# Reading a nanobody interface, swap by swap

The target is an FMN-dependent NADH:quinone oxidoreductase from Fusobacteriia: MKLLCIISNPKPLEKSYGRRMTEVFLDEYRRNNPSHQVDVIDLYASNYPVLNYTEIESAREGSKGRMVEEAEKFKSYDKYLVMAPMWNLSVPSILKSYIDHIIVSGVTFRYTKYGIPKGLLSNKKAFYIGTRGGAYPFPASVFAFDLKYIKFVLKFIGVRNFKSFLLENIDKNPEKTEDSFSKKLEKLRLHARNF

The starting binder is a nanobody: EVQLVESGGGLVQAGGSLRLFCAASGFKFRLARLSWLRQAPGKRREWVALITSTDFTKYADSVKDRFTISRDNAKNTVSLQMNSLKPEDTAIYFCARSRSYAYELNEEDYDYWGQGTQVTVSS

This is the structural model for those sequences.
Amino acid sequence: MKLLCIISNPKPLEKSYGRRMTEVFLDEYRRNNPSHQVDVIDLYASNYPVLNYTEIESAREGSKGRMVEEAEKFKSYDKYLVMAPMWNLSVPSILKSYIDHIIVSGVTFRYTKYGIPKGLLSNKKAFYIGTRGGAYPFPASVFAFDLKYIKFVLKFIGVRNFKSFLLENIDKNPEKTEDSFSKKLEKLRLHARNF
Amino acid sequence: EVQLVESGGGLVQAGGSLRLFCAASGFKFRLARLSWLRQAPGKRREWVALITSTDFTKYADSVKDRFTISRDNAKNTVSLQMNSLKPEDTAIYFCARSRSYAYELNEEDYDYWGQGTQVTVSS
């Protein structure tokens, strides 16, 4: 079993609830699955590139370029952990750049003869760790495109087993968030044990 | 100011034990990821052990089952218990703070280093 963790937060560990939650999840996962391979892509630390025309053209010609390489690498994993803060109602742009590299016709999805897209990934699991400065209860949840977008894109390529954990009100109620954080981490550990 | 100060090194016979300590200050120790690394004469510095903020530990294959990394958040210390020491364990041992989530770390993954403490294992 191979797990891929994608981190899309530029803050250091000590200043990021998202990174702290990711460490708790990964450490608990490894305690329960000591033989599983866990790889981490830290998008900001690696300066993950924005997709350009040359890379798109290479993929269309069937050449092995960065899109095909990244999509094949992504496909080779069994489980995915994605961590992102909500920025401007969505995910950070660097995570979108990563998504742009891995949704590739003929690798992660294809069209049927009727023009209907079909995901090529099967038997995969995903978990999303999200952080938000405020909260988005109904009806404001209509405008929260962080979790919703990632869930849909993963479903589009065939990753249908998807679960999430959101930490809200980080900026709105910072002291209350810090005070309750250890209890929330216990719930997160249960998710990690069952993942 | 971030400081990491190692102690507990010395001369020991093969098969013996030593316990190293790393005193830390100037940062949120409870949230830090800390490692021991070592540099043998004429060799590159190599990773030995890691402890995360959740007390998850990982060891290099060469020291697994002989060395134990632990941390004391009340005293801001990381320790390395070294048992069944071999002459090839002879090295300068460094405490370092990690910037990375990787569990197999290179020198560039650390932002602060101690001065090191010498461990010499005689045959």

The site centers on a helical stretch of the target, where acidic E14, E23 and D27 mix with basic R19, R20, R30 and R31. Nearby strands contribute hydrophobic I7 and V40. The nanobody meets this surface with its three binding loops, CDR1, CDR2 and CDR3. Numbering is sequential along each chain and follows no antibody scheme.

All structures and outcomes here are computed rather than measured. Each candidate makes swaps in the best design so far and is compared with it.

## Candidate 1

What happens with T to Y at position 52 and S to R at position 53, both in CDR2?

Result: The pair is predicted to be very harmful. T52 originally hydrogen-bonds to target D27, and S53 to target E23. The candidate cannot be placed reliably, perhaps because larger side chains do not fit against these acids.

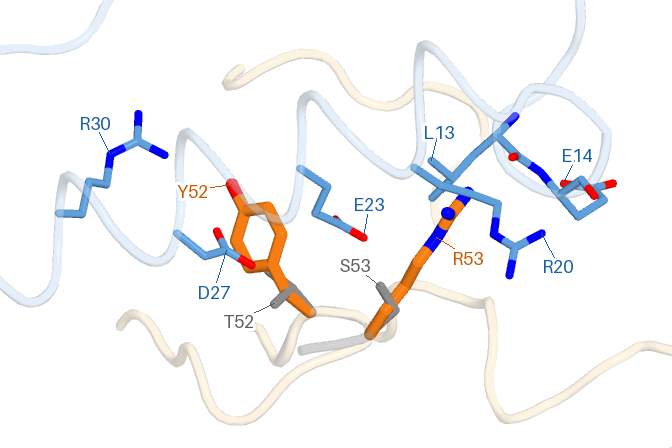
The swaps at 52 and 53 are overlaid on the earlier pose near target E23 and D27, with old side chains gray, new ones orange and target residues blue. Only one of the repeated predictions is pictured each time, with dashes for its possible hydrogen bonds; the text counts only contacts that most of the models share.

## Candidate 2

How does T to V at position 54 fare with Y to V at position 101?

Result: The calculation strongly disfavors it and finds no dependable pose. Valine lacks the hydroxyl of T54, a CDR2 residue that hydrogen-bonds to target D27 and R31. It also lacks the reach of CDR3's Y101, which rests against target residues including I7 and V40. Either loss could matter.

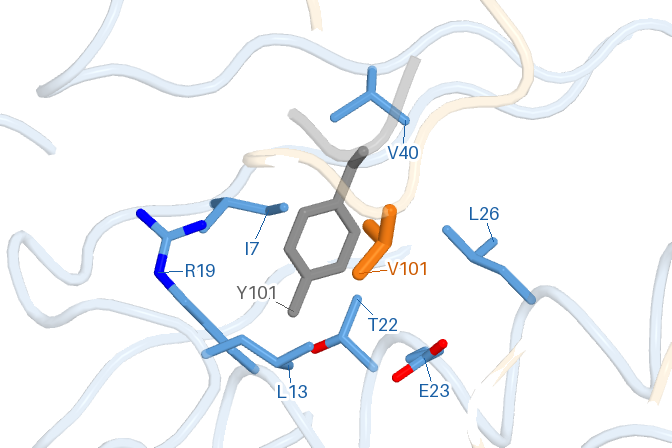
Y to V at position 101 is shown near target I7, R19 and V40.

## Candidate 3

What follows from R to D at position 99 and Y to Q at position 103, both in CDR3?

Result: This candidate is predicted to bind more tightly and becomes the best design so far. R99 has no lasting contact, whereas D99 grazes target P12, L13 and R19, where a negative charge may suit the arginine. Q103 trades the tyrosine's hydrogen bonds to target D27 and R30 for contact with V40. Neither swap can be credited alone.

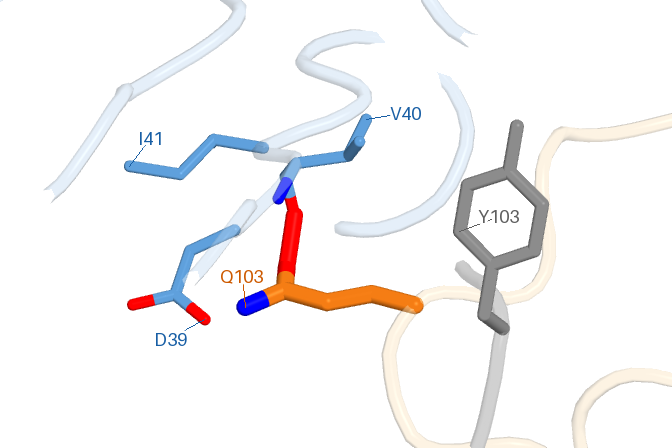
Y to Q at position 103 appears near target D39, V40 and I41, with the old binder overlaid on the new pose.

## Candidate 4

What do T to H at position 52 and T to Y at position 54 do?

Result: Predicted binding is much weaker, and the pose is uncertain. Both threonines sit against target D27 and hydrogen-bond to it, an arrangement that rings probably crowd.

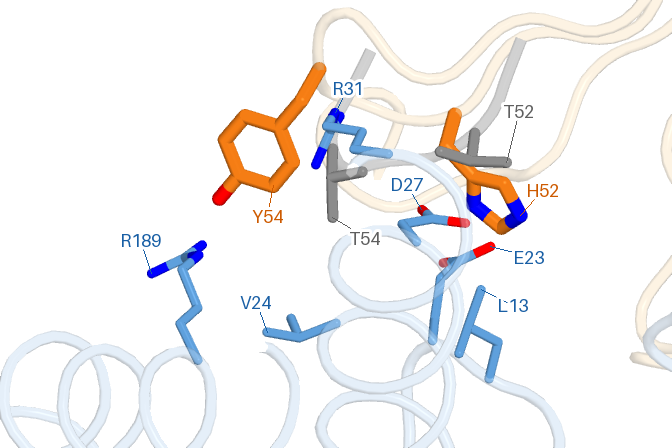
The swaps at 52 and 54 are laid onto the earlier pose near target V24, D27 and R31.

## Candidate 5

How do L to M at position 31, S to R at position 53 and F to I at position 56 combine?

Result: They are strongly disfavored by the calculation. Beforehand, L31 touches target E14, S53 bonds to target E23, and F56 covers target D27, R30 and R31. No reliable pose remains. Arginine at 53 is a suspect shared with candidate 1, though neither case isolates it.

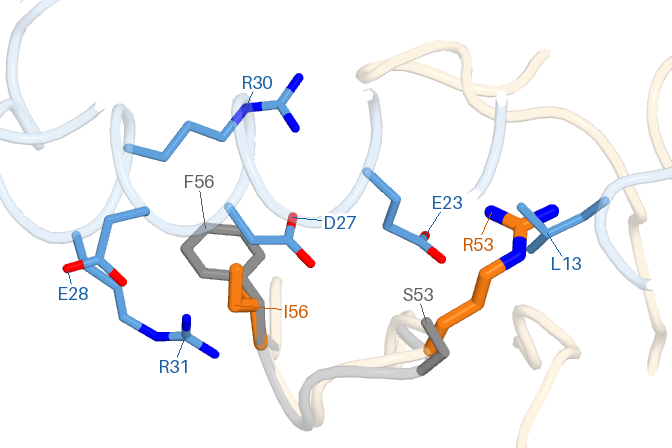
The swaps at 53 and 56 are laid onto the earlier pose near target E23, R30 and R31.

## Candidate 6

What about F to Y at position 56 with Y to W at position 101?

Result: The pair is predicted to be harmless, but brings no gain and is not kept. Y56 preserves the phenylalanine's contacts. W101 retains target I7, L26 and V40, adding contact with E23 and a backbone hydrogen bond to D42. Both positions appear to tolerate these related rings.

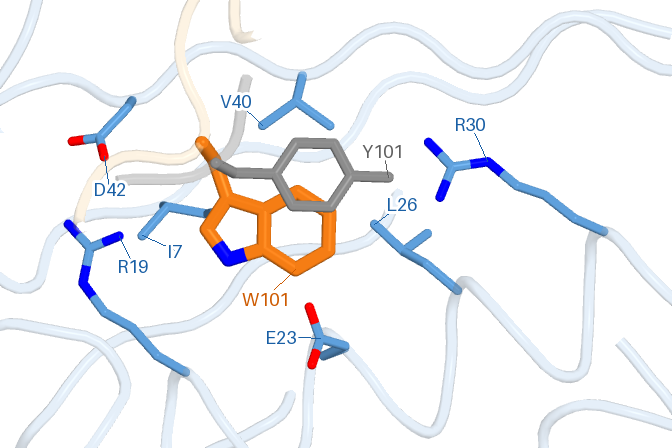
Y to W at position 101 is shown with target I7, E23, V40 and D42.

## Candidate 7

What does T to R at position 54 do alone?

Result: It is predicted to be very harmful, leaving no trustworthy pose. T54 nestles against target V24 and D27 and hydrogen-bonds to D27 and R31. Arginine could pair with the acid in principle, but is probably too long here and may repel target R31.

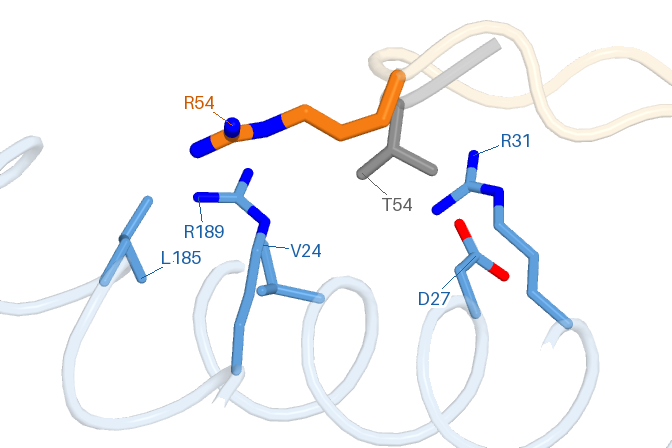
T to R at position 54 is laid onto the earlier pose near target V24, D27 and R31.

## Candidate 8

How does CDR3 respond to R to S at position 97 and Y to F at position 101?

Result: The candidate is predicted to bind more weakly. S97 gives up a faint contact with target E14, and binder T52 stops pressing against target E23. Yet F101 lies broadly across the target, including I7, T22 and V40, so the contacts do not clearly explain the decline.

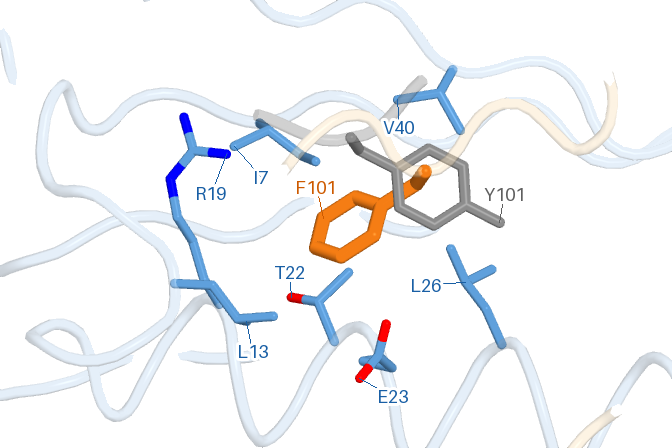
Y to F at position 101 is shown among target I7, L13, T22 and V40.

## Candidate 9

What comes of K to Y at position 28, in CDR1, and D to S at position 55, in CDR2?

Result: The calculation strongly disfavors them and settles on no clear pose. K28 only brushes target E14, and D55 target R31. Both pairs are oppositely charged, so lost attraction is possible, but such slight contacts explain little.

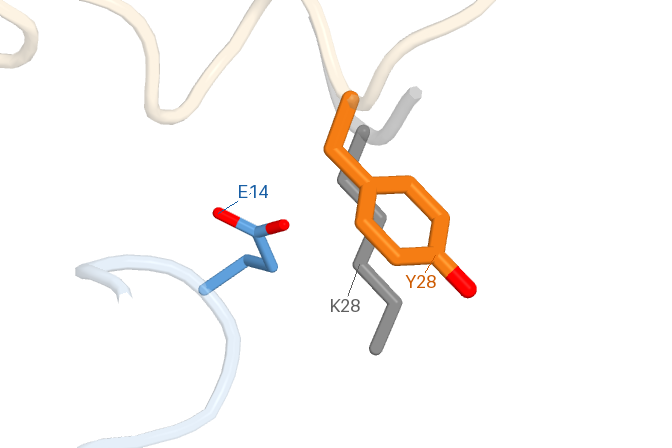
K to Y at position 28 is shown beside target E14.

## Candidate 10

What if F to N at position 56 accompanies Y to W at position 101?

Result: Much weaker binding is predicted, with no dependable placement. Since W101 is tolerated alongside Y56 in candidate 6, asparagine is the likely cause. A small amide probably cannot replace a ring lying across target D27, R30 and R31.

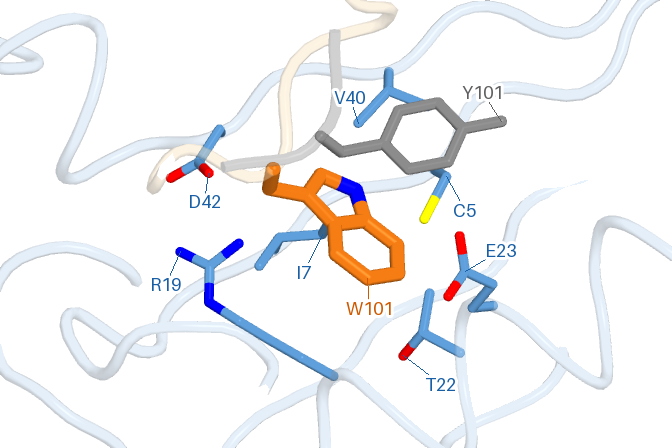
Y to W at position 101 is laid onto the earlier pose near target I7, T22 and V40.

## Candidate 11

How do L to E at position 31 and D to Q at position 55 fare?

Result: Together they are predicted to be very harmful, and the pose is unresolved. L31 leans on target E14, which a glutamate might repel. Glutamine at 55 also removes a negative charge near target R31.

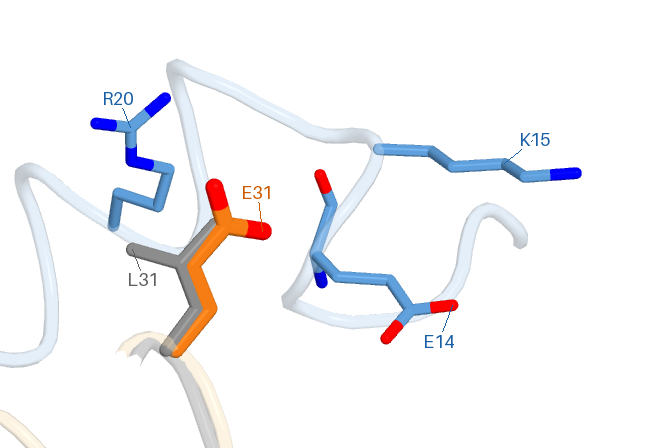
L to E at position 31 is laid onto the earlier pose near target E14, K15 and R20.

## Candidate 12

What is the effect of F to W at position 27, S to K at position 100 and Y to T at position 101?

Result: Predicted binding weakens sharply, and the candidate cannot be positioned with confidence. F27 only skims target E14, and S100 target D42 and A45. Y101 sits against hydrophobic target I7, L26 and V40, so shortening it is a plausible but unproven cause.

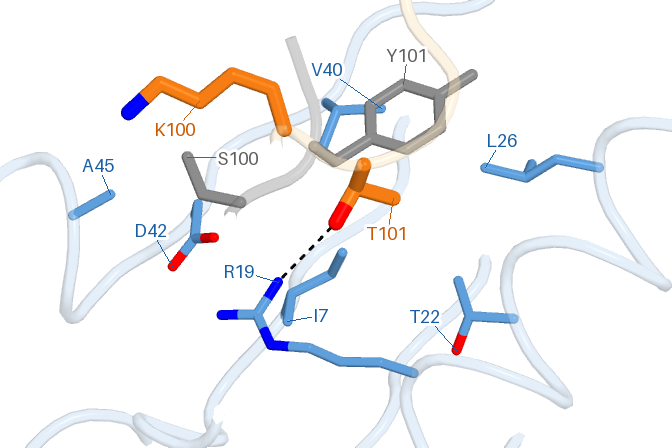
The swaps at 100 and 101 are shown near target I7, V40, D42 and A45.

## Candidate 13

How does CDR2 respond to S to T at position 53 and K to N at position 58?

Result: The pair is predicted to be helpful and is carried forward. T53 keeps the hydrogen bond to target E23 and adds packing and a backbone hydrogen bond there. Its extra methyl group may improve the fit. Position 58 has no stable target contact either way, though an indirect contribution remains possible.

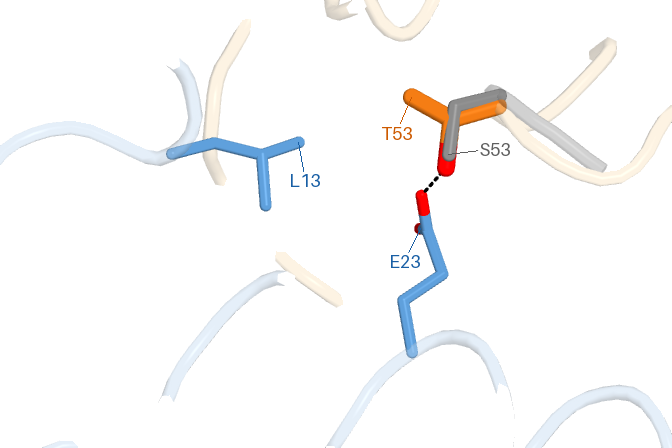
S to T at position 53 is shown with target L13 and E23.

## Candidate 14

What does Y to L at position 101 do alone?

Result: The candidate is predicted to bind much more tightly and becomes the best design so far. Leucine keeps contact with target I7 and E23 and gains T22, while giving up V40 and a hydrogen bond to the R19 backbone. Binder D99 also settles against target P12. A well-fitting hydrophobic shape seems to matter more here than that hydrogen bond.

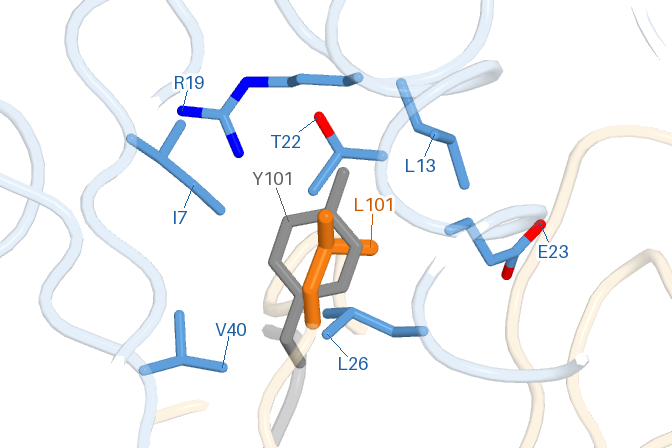
Y to L at position 101 is shown among target I7, R19, T22 and E23.

## Candidate 15

What follows from K to T at position 28, Q to Y at position 103 and Y to V at position 110?

Result: The calculation favors the set, and all three are kept. Q103 by now rests on target R30, whereas the restored tyrosine covers target L26, R30 and V38 and hydrogen-bonds to D27. Binder L101 also gains target R19. Position 28 still grazes target E14 and position 110 makes no lasting contact, so Y103 is the likeliest contributor, though it is not isolated.

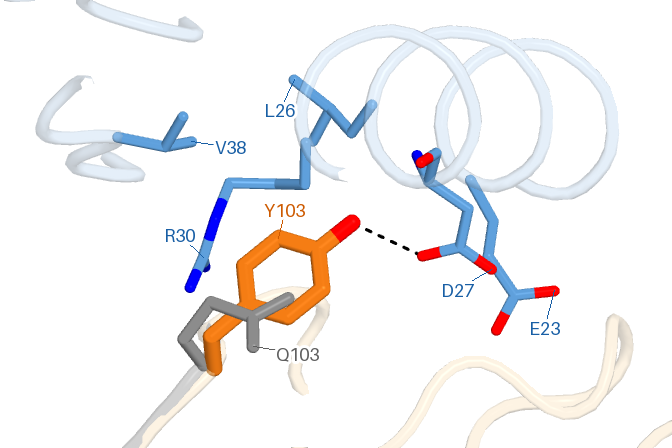
Q to Y at position 103 is shown with target L26, D27, R30 and V38.

## Candidate 16

What about L to Y at position 31 with F to W at position 56?

Result: The pair is predicted to be very harmful. Y31 adds a hydrogen bond to target R20, and W56 keeps the phenylalanine's partners, while binder T52 loses its packing against target E23. Larger rings may shift the fit, but the contacts do not account for so large a decline.

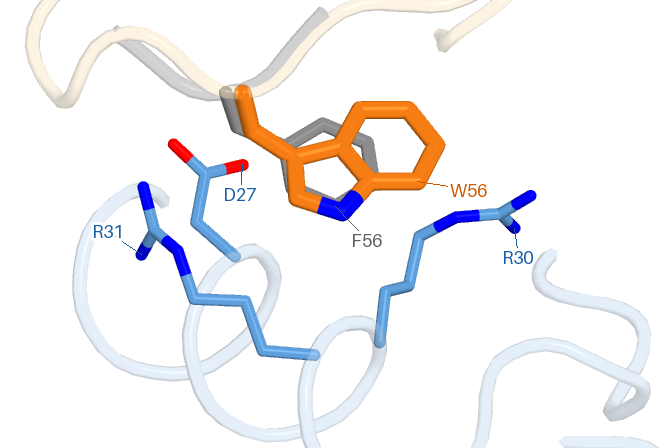
F to W at position 56 is shown against target D27, R30 and R31.

## Candidate 17

How do F to V at position 27, T to V at position 28 and L to V at position 101 combine?

Result: Much weaker binding is predicted. Positions 27 and 28 still only brush target E14. V101, however, loses target I7, R19, T22 and E23 and meets just V40, while binder D99 and Y103 also shed contacts. Valine is probably too short at 101, although the CDR1 swaps may contribute.

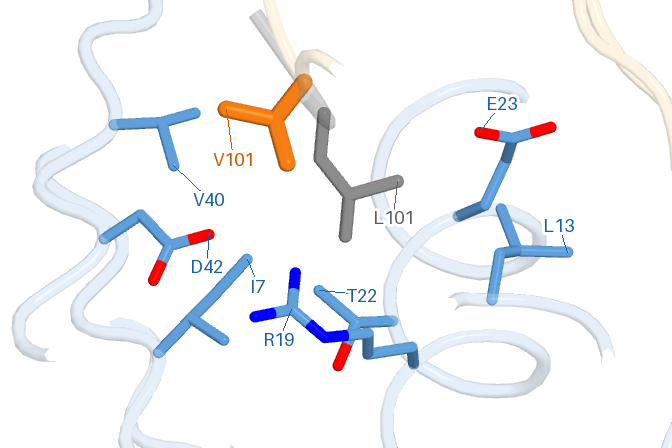
L to V at position 101 is shown near target I7, T22 and V40.

## Candidate 18

What happens with T to R at position 52 and A to M at position 102?

Result: The calculation strongly disfavors them. R52 forms a salt bridge with target D27, and M102 reaches target D39 and V40. However, binder T54 loses its contact with target V24 and its hydrogen bonds to R31. The new contacts seem not to repay that disruption.

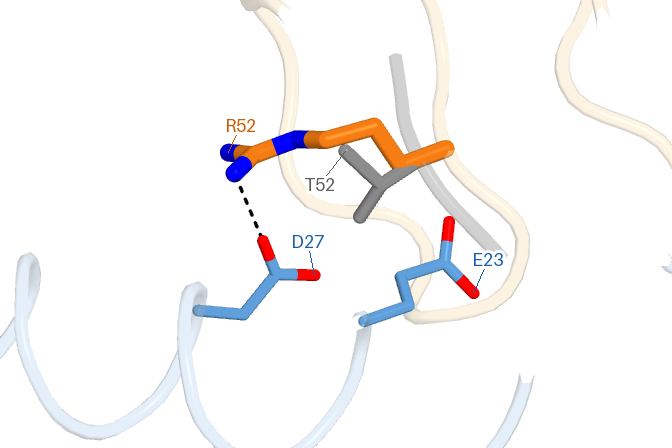
T to R at position 52 is shown beside target E23 and D27.

## What this target wants

The best design overall is candidate 15, which builds on candidates 3, 13 and 14 and is predicted to bind much more tightly than the start. It differs from the start by T28, T53, N58, D99, L101 and V110.

Its sequence is: EVQLVESGGGLVQAGGSLRLFCAASGFTFRLARLSWLRQAPGKRREWVALITTTDFTNYADSVKDRFTISRDNAKNTVSLQMNSLKPEDTAIYFCARSDSLAYELNEEDVDYWGQGTQVTVSS

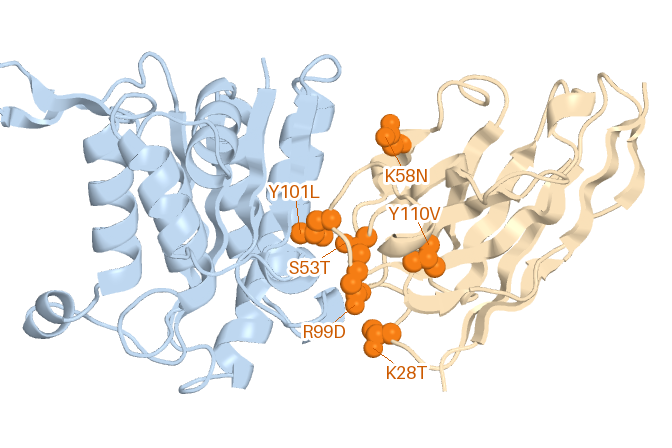
The final complex shows the target in pale blue and the binder in pale orange, with side chains that differ from the start as orange spheres.

The predictions favor small hydroxyl-bearing side chains at binder positions 52 to 54, where threonines hydrogen-bond to target E23, D27 and R31. Position 56 suits phenylalanine or tyrosine, lying across target D27, R30 and R31. In CDR1, L31 rests on target E14 and R33 forms a salt bridge with target E23, although no candidate tests R33.

In CDR3, the clearest predicted preference is leucine at 101, against target I7, R19, T22 and E23. Tyrosine at 103, which offers both packing and hydrogen bonds, and aspartate at 99, beside target P12, are favored as parts of combinations.

The calculations argue against long or bulky residues at 52 to 54, even when their charge complements the target's acids. Combinations containing valine or threonine at 101, a nonaromatic residue or tryptophan at 56, or replacements for L31 or D55 are also disfavored. Overall, the predictions appear to reward a close fit more than added contacts alone.